Minibinder design against a spore cortex-lytic protein

The binder covers a largely beta-strand surface on a spore cortex-lytic protein from Bacillota. Its short N-terminal strand pairs with a target strand, while its two helices and their connecting loop lie across a mixture of hydrophobic and polar side chains.

Target sequence: MSATGYIQVRAYTSAAQYPLKNVAIVITATDGTAVAMRLTDQSGKIAPIPIPVPPLAESQSPDPAERPYAVVNLYAHLAGYEQTEAENLQVFAGTTTVQNLEMIPLSELPDQWDQSVVYDTPPQNL

Starting binder: QVRYKRSREEDLEFLRRMLARIKRALRQGVEPGVDDDDDEDEAREIFLEIIEEIRRLLRRRRQ

Folding the sequences together gives this model.
């Protein structure tokens, strides 16, 4: 039996700290299986996405396949902005993992056409 | 959380993977947007436009 955790996103521009609407958010399992696709609203947010996760009662294990959390990857795209990815997001039962996305307009970067930003969450010891 | 930038070669591979992920999600029947049916077709069209935009970026990168 699985439990549920949640992913929340807040997307905004680094230049003016304004929320960004219509940012395409794609969430996948680590094997590439699609979990959800959403567009941010006027506040730069999506409705929290429920993610199946292992129950909190499981003991911690050094084997990654037995960890007490789910791992997902998140991809964000908006025309005119640097490509953004959040890798290895950890989702725990009964919690909401919030990913803040500071998106940089391509016009503010040298070589902006081909650059990506990655947010990476290292494994946690529990 | 660690934030870093990719090299140009890594950016090209990222764009290829992002394109494949969006296309795979659409083939798997993952509908974009919220549970509200009113906006699903509009959101799907926006994601299709994003696919075409990424394809254009990939063509420009190779030139």
């Amino acid at each position: 039996m699985s439990a549920t955790g949640y992913i929340q996103v807040r997307a905004y521009t680094s230049a003016a700290q304004y929320p960004l609407k219509n940012v395409a958010i794609v969430i996948t399992a680590t094997d590439g299986t699609a979990v959800a696709m959403r567009l941010t609203d006027q506040s730069g947010k999506i409705a929290p996405i429920p993610i199946p996760v292992p129950p909190l009662a499981e003991s911690q294990s050094p084997d990654p396949a037995e960890r007490p959390y789910a791992v997902v990857n998140l991809y964000a795209h908006l025309a005119g902005y640097e490509q953004t990815e959040a890798e290895n997001l950890q989702v725990f039962a009964g919690t909401t993992t919030v990913q803040n996305l500071e998106m940089i307009p391509l016009s503010e970067l040298p070589d902006q056409w081909d650059q990506s930003v990655v947010y990476d969450t290292p494994p946690q010891n529990l | 959380q660690v934030r870093y930038k990719r090299s140009r070669e890594e950016d090209l591979e990222f764009l290829r993977r992002m394109l494949a992920r969006i296309k795979r999600a659409l083939r798997q029947g993952v509908e974009p947007g919220v549970d509200d049916d009113d906006d699903e077709d509009e959101a799907r069209e926006i994601f299709l436009e994003i696919i075409e935009e990424i394809r254009r970026l990939l063509r420009r990168r190779r030139q």

Every structure and binding outcome here is computed, not measured. Each mutant is made from the working design, the best so far, and compared with it. Residues belong to the binder unless identified as the target's.

1. K5R changes a strand lysine that hydrogen-bonds to target Gln115, and D35N a loop aspartate with no lasting contact. This mutant is predicted to outperform the starting binder and becomes the working design. Arg5 rests against target Gln115, while Asn35 meets target Asp41 and hydrogen-bonds to the backbone of target Ala47. Removing a negative charge beside an aspartate may help, though neither substitution is tested alone.

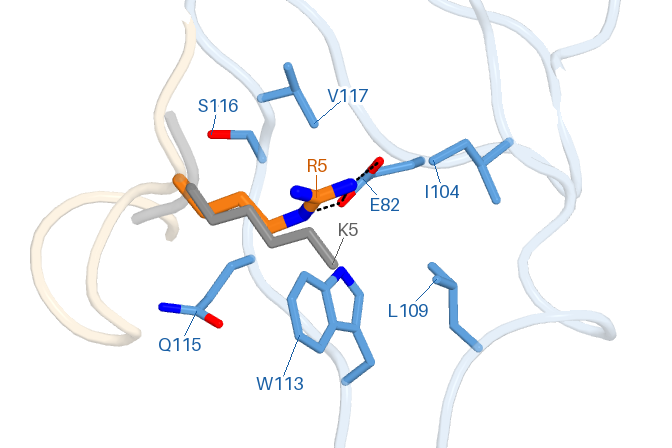
K5R near target Glu82, Trp113 and Gln115, with the old side chain gray, the new one orange and target residues blue. These views use one predicted model apiece and draw its polar contacts as dashes; the text counts only contacts that most of the models share.

2. Y4K replaces a strand tyrosine that lies against target Val118 and pairs with its backbone. Predicted binding is essentially unchanged, so Tyr4 stays. Lys4 keeps both interactions, suggesting that the pairing needs no aromatic ring.

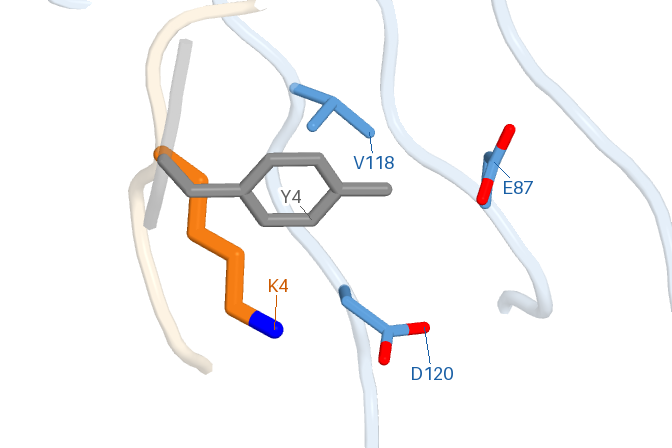
Y4K beside target Glu87, Val118 and Asp120.

3. R6K alters a strand arginine salt-bridged to target Glu85 and Glu87. In the second helix, A43S, F47L and E53L change residues that respectively graze target Leu39, cover target Ala24, Met37, Arg38 and Leu39, and touch target Ala79. The mutant is expected to bind far more weakly and is dropped. It has no reliable modelled placement; losing the broad Phe47 contact is one possible cause.

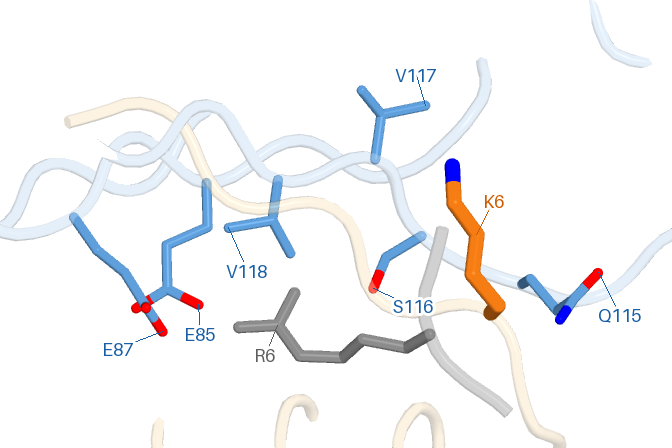
R6K, overlaid on the earlier pose, near target Glu85, Glu87 and Val118.

4. A43Q enlarges the second-helix alanine at the edge of target Leu39. Computed binding is weaker, and Ala43 stays. Gln43 presses against that leucine, but Phe47 loses contact with target Arg38, so the longer side chain may disturb neighbouring packing.

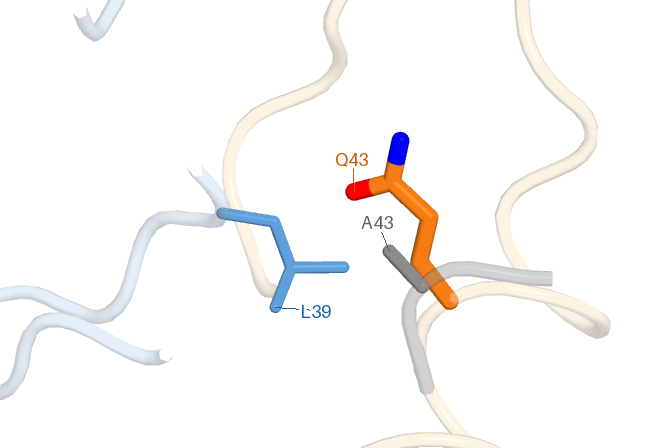
A43Q beside target Leu39.

5. Q1E, R6D and R21M change the terminal glutamine hydrogen-bonded to target Gln99 and Thr121, the arginine bridging target Glu85 and Glu87, and a first-helix arginine touching target Gly32 and Tyr75. The mutant roughly matches the working design in predicted binding and is not kept. The binder shifts: Glu1 pairs with the backbone of target Glu87, Asp6 makes little contact, and Met21 meets target Thr28 and Tyr75. These contacts may offset the lost salt bridges.

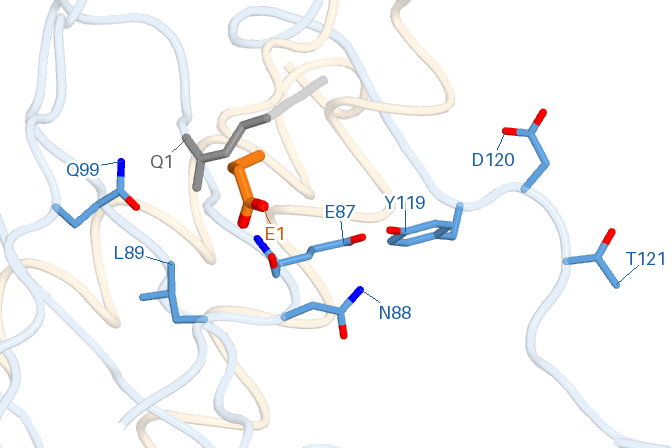
Q1E near target Glu87, Gln99 and Thr121.

6. Q1E and R21N alter the same Gln1 and Arg21, while F47D replaces the ring covering target Ala24, Met37 and Leu39. Predicted binding falls sharply, and the mutant is set aside. No dependable bound arrangement emerges. A carboxylate on that hydrophobic patch is plausibly costly, although the other substitutions may contribute.

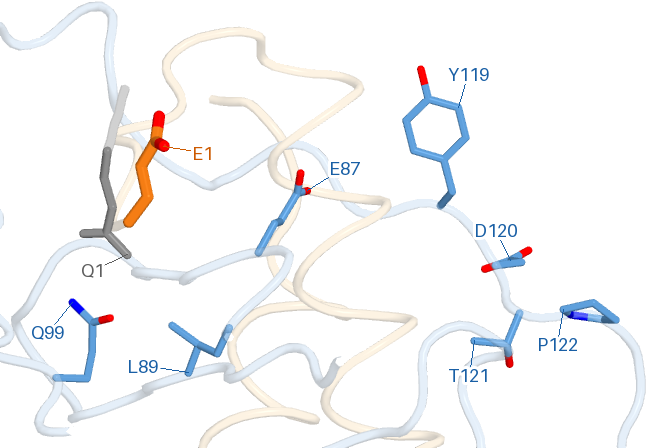
Q1E with target Gln99, Tyr119, Asp120 and Thr121.

7. D11L replaces a first-helix aspartate that touches target Gln115 and hydrogen-bonds to target Ser116. With it, the binder is expected to bind more strongly, and the substitution is carried forward. Leu11 nestles against target Gln83, Asp114 and Ser116. Nonpolar packing, and the removal of a charge near target Asp114, probably outweigh the lost hydrogen bonds.

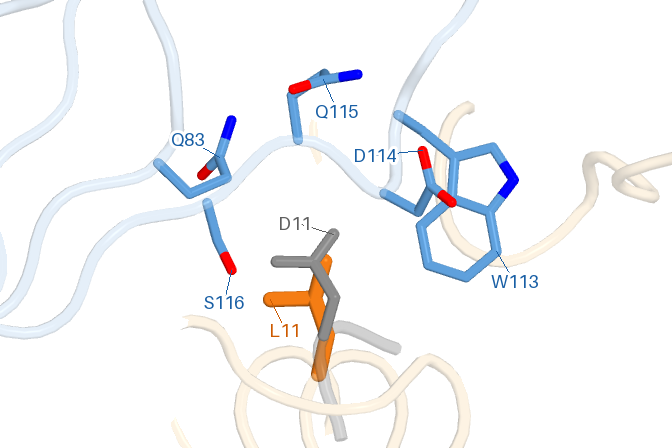
D11L among target Gln83, Asp114 and Ser116.

8. L11K replaces that leucine, R21Q changes an arginine bonded to the backbone of target Gly32, and Q1H and R62K alter residues with little or no contact. Modelled binding is weaker, so none is kept. Lys11 moves to target Trp113, His1 pairs with target Glu87, and Val2 loses its backbone bond to target Asp120. The shifted strand pairing may explain the loss, but no single substitution can be blamed.

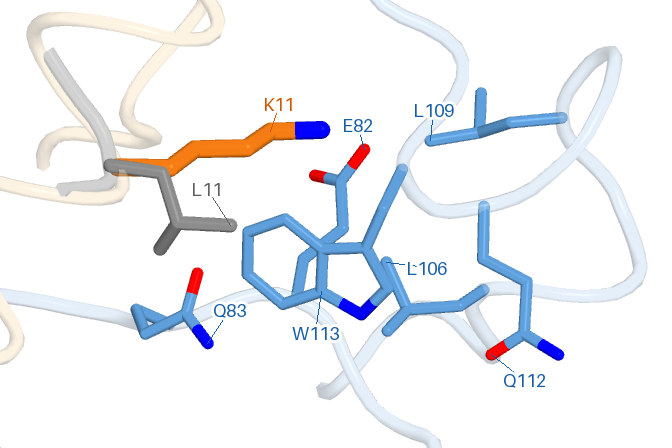
L11K near target Glu82, Gln83 and Trp113, with the old binder overlaid on the new pose.

9. Q1L changes a glutamine now only brushing target Gln99, Tyr119 and Asp120, and R21Q again replaces the arginine at target Gly32. This mutant is predicted to fall far short of the working design and is discarded. Leu1 makes little contact, while Gln21 keeps the bond to target Gly32 and adds target Thr28. Tyr4 loses its backbone pairing with target Val118, suggesting a loosened strand, though the local contacts do not explain why.

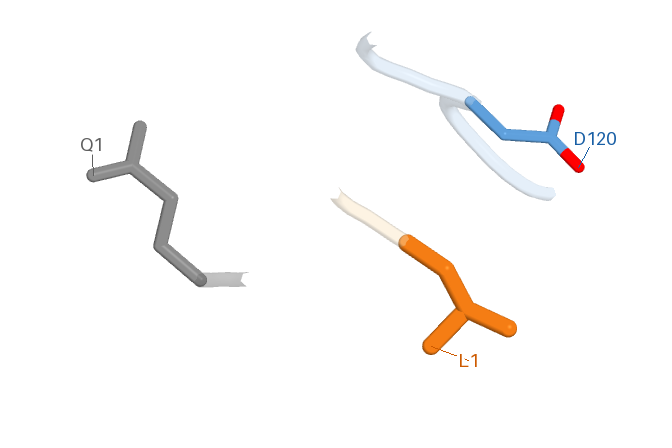
Q1L near target Asp120, with the old binder overlaid on the new pose.

10. V2R changes a strand valine paired with target Asp120, F14V a first-helix ring against target Tyr75 and Glu85, and Q28R a residue without a steady partner. Predicted binding improves, and all three are adopted. Arg2 keeps the pairing and adds a salt bridge to target Asp120, a plausible source of the gain. Val14 retains the ring's partners and adds target Gln83, while Arg28 only skims target Thr33.

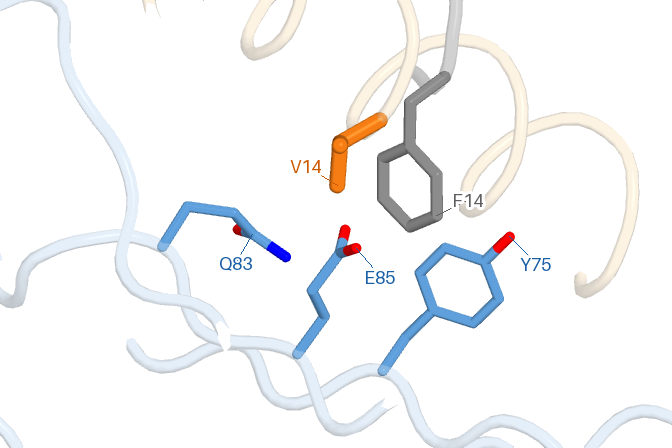
F14V beside target Tyr75, Gln83 and Glu85.

11. In the loop, G33E replaces a glycine paired with the backbone of target Met37, and V34S a valine grazing target Ala47. In the second helix, E45R changes a noncontacting residue and I54L one just reaching target His77. The mutant is expected to be a stronger binder and becomes the working design. Glu33 extends the backbone pairing to target Leu39 and forms a salt bridge with target Arg38, while Leu54 settles against target His77. Either could help; Ser34 and Arg45 add little direct contact.

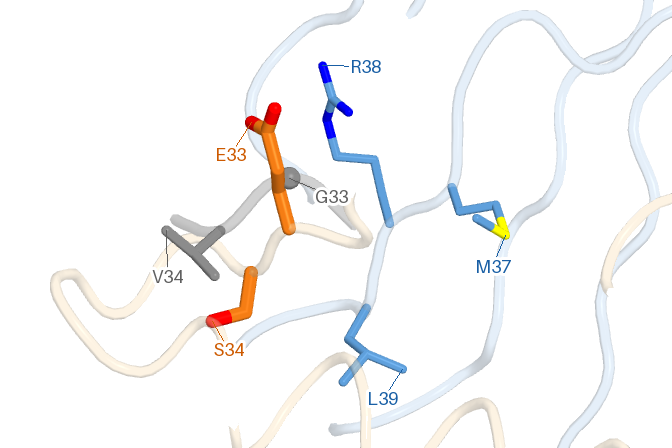
G33E and V34S alongside target Met37, Arg38 and Leu39.

12. R3L replaces a strand arginine that lies on target Val117 and hydrogen-bonds to target Glu102 and Tyr119. L12I changes a residue off the interface, and R61L one contacting target Trp113 and Asp114. Computed binding is stronger, and all three are retained. Leu3 covers target Val117 and Tyr119, Leu61 stays on target Asp114, and Tyr4 and Arg5 gain contacts. The strand may seat better as a whole.

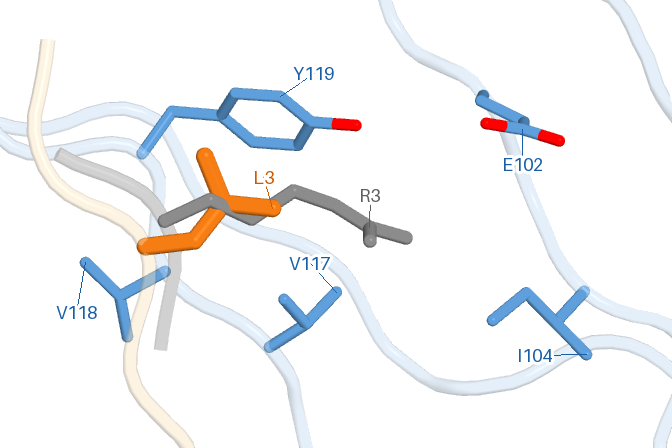
R3L near target Glu102, Val117 and Tyr119.

13. R2I replaces the arginine salt-bridged to target Asp120, and N35H the asparagine against target Asp41, Ile46 and Ala47. The mutant underperforms the working design in predicted binding and is dropped. Ile2 keeps the backbone pairing and touches target Pro122 but cannot form the salt bridge; His35 retains only target Asp41. Either loss could account for the decline.

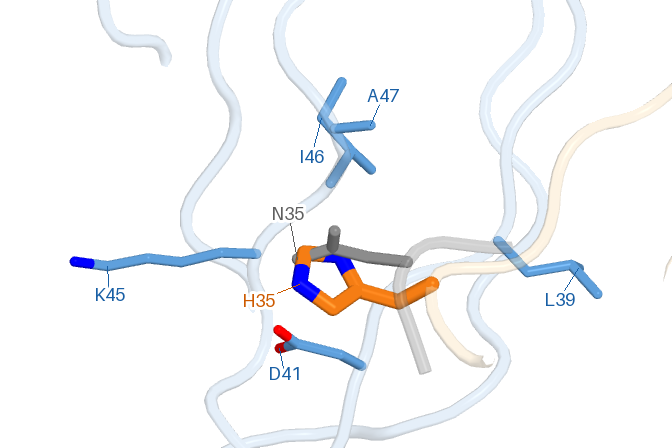
N35H near target Asp41, Ile46 and Ala47.

14. I50A and L54Y change second-helix residues resting on target Ala24 and His77, respectively. Predicted binding is greatly reduced, and neither is kept. Ala50 no longer reaches target Ala24, while Tyr54 stays on target His77 and hydrogen-bonds to target Gln83. Met18 loses target His77. A gap beside a bulkier ring may upset the fit of both helices.

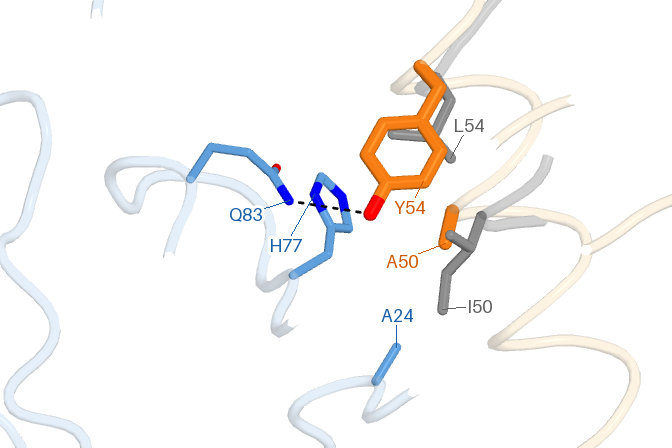
L54Y and I50A with target Ala24, His77 and Gln83.

15. L3R restores arginine where leucine covers target Val117 and Tyr119, and Y4K replaces the tyrosine contacting target Glu87, Val118 and Asp120. The mutant is expected to bind about as well, so the working design stands. Arg3 forms salt bridges with target Glu82 and Glu102, and Lys4 stays paired with target Val118. Contacts lost by Arg5 and Arg8 may cancel the gains.

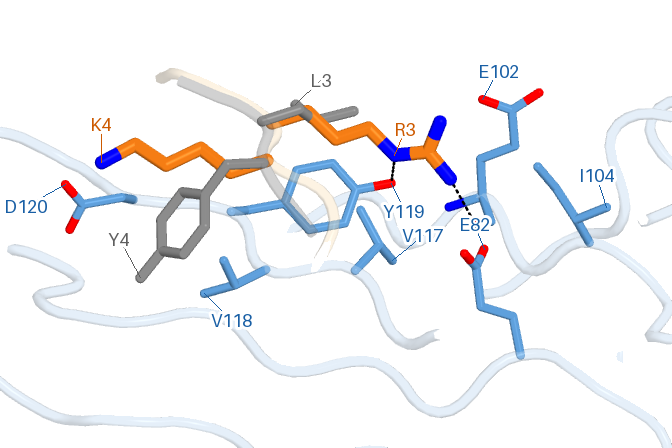
L3R and Y4K near target Glu82, Glu102, Val118 and Tyr119.

16. L3R replaces the same leucine, now with I50A shortening the isoleucine on target Ala24. Modelled binding is weaker, and the mutant is set aside. Arg3 bridges to target Glu102, Ala50 scarcely reaches the target, and Arg5 loses packing. Since L3R is tolerated alongside Y4K, I50A is the likelier cause.

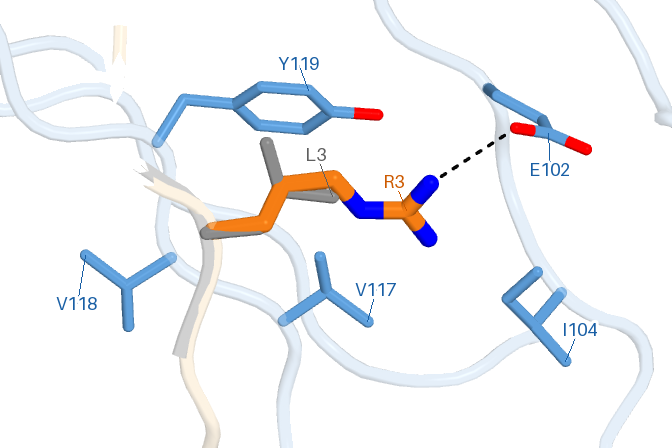
L3R beside target Glu102, Val117 and Tyr119.

17. Y4K again replaces the tyrosine paired with target Val118, S7N changes a loop serine brushing target Asp114, and A25G trims an alanine on target Met37. This mutant is predicted to roughly match the working design and is not adopted. Lys4 preserves the pairing, while Asn7 and Gly25 make only faint contact. New packing by Val30, Arg60 and Leu61 may compensate for losses at Gly25 and Arg5.

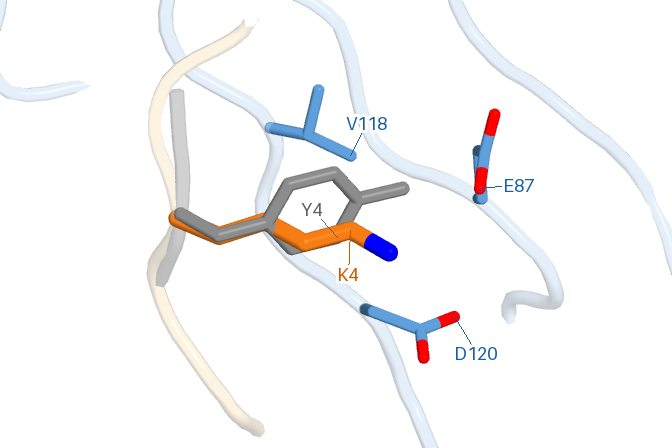
Y4K with target Glu87, Val118 and Asp120.

The best design overall is mutant 12, which also carries the substitutions from mutants 1, 7, 10 and 11. It has a confidently modelled interface and is predicted to bind far better than the starting binder.

Final binder: QRLYRRSREELIEVLRRMLARIKRALRRGVEPESNDDDDEDEARRIFLEIIEELRRLLRRLRQ

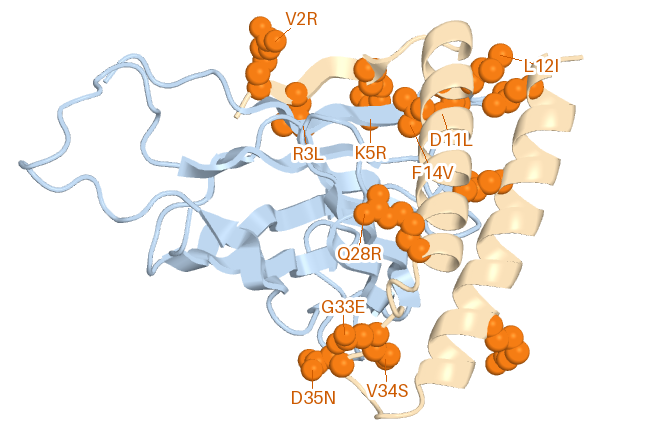
The final complex, with the target pale blue, the binder pale orange and side chains that differ from the start as orange spheres.

The predictions favor backbone pairing at two sites: the binder's strand along target Ser116 to Asp120, and its loop along target Met37 to Leu39. Complementary charges accompany both, with Arg2 facing target Asp120 and Glu33 facing target Arg38, while neutral Asn35 sits by target Asp41. Position 4 accepts tyrosine or lysine, and position 3 appears to accept leucine or arginine.

On the helices, the predictions favor nonpolar side chains of fitting size: Leu11 by target Gln83 and Asp114, Phe47 over target Met37 and Leu39, Ile50 on target Ala24, Leu54 on target His77, and a small Ala43. Of these, only positions 11 and 43 are tested singly. The changes to avoid are enlarging Ala43 and, on the evidence of combined substitutions, replacing Phe47, shortening Ile50, returning a charge to position 11 or disturbing the strand pairing.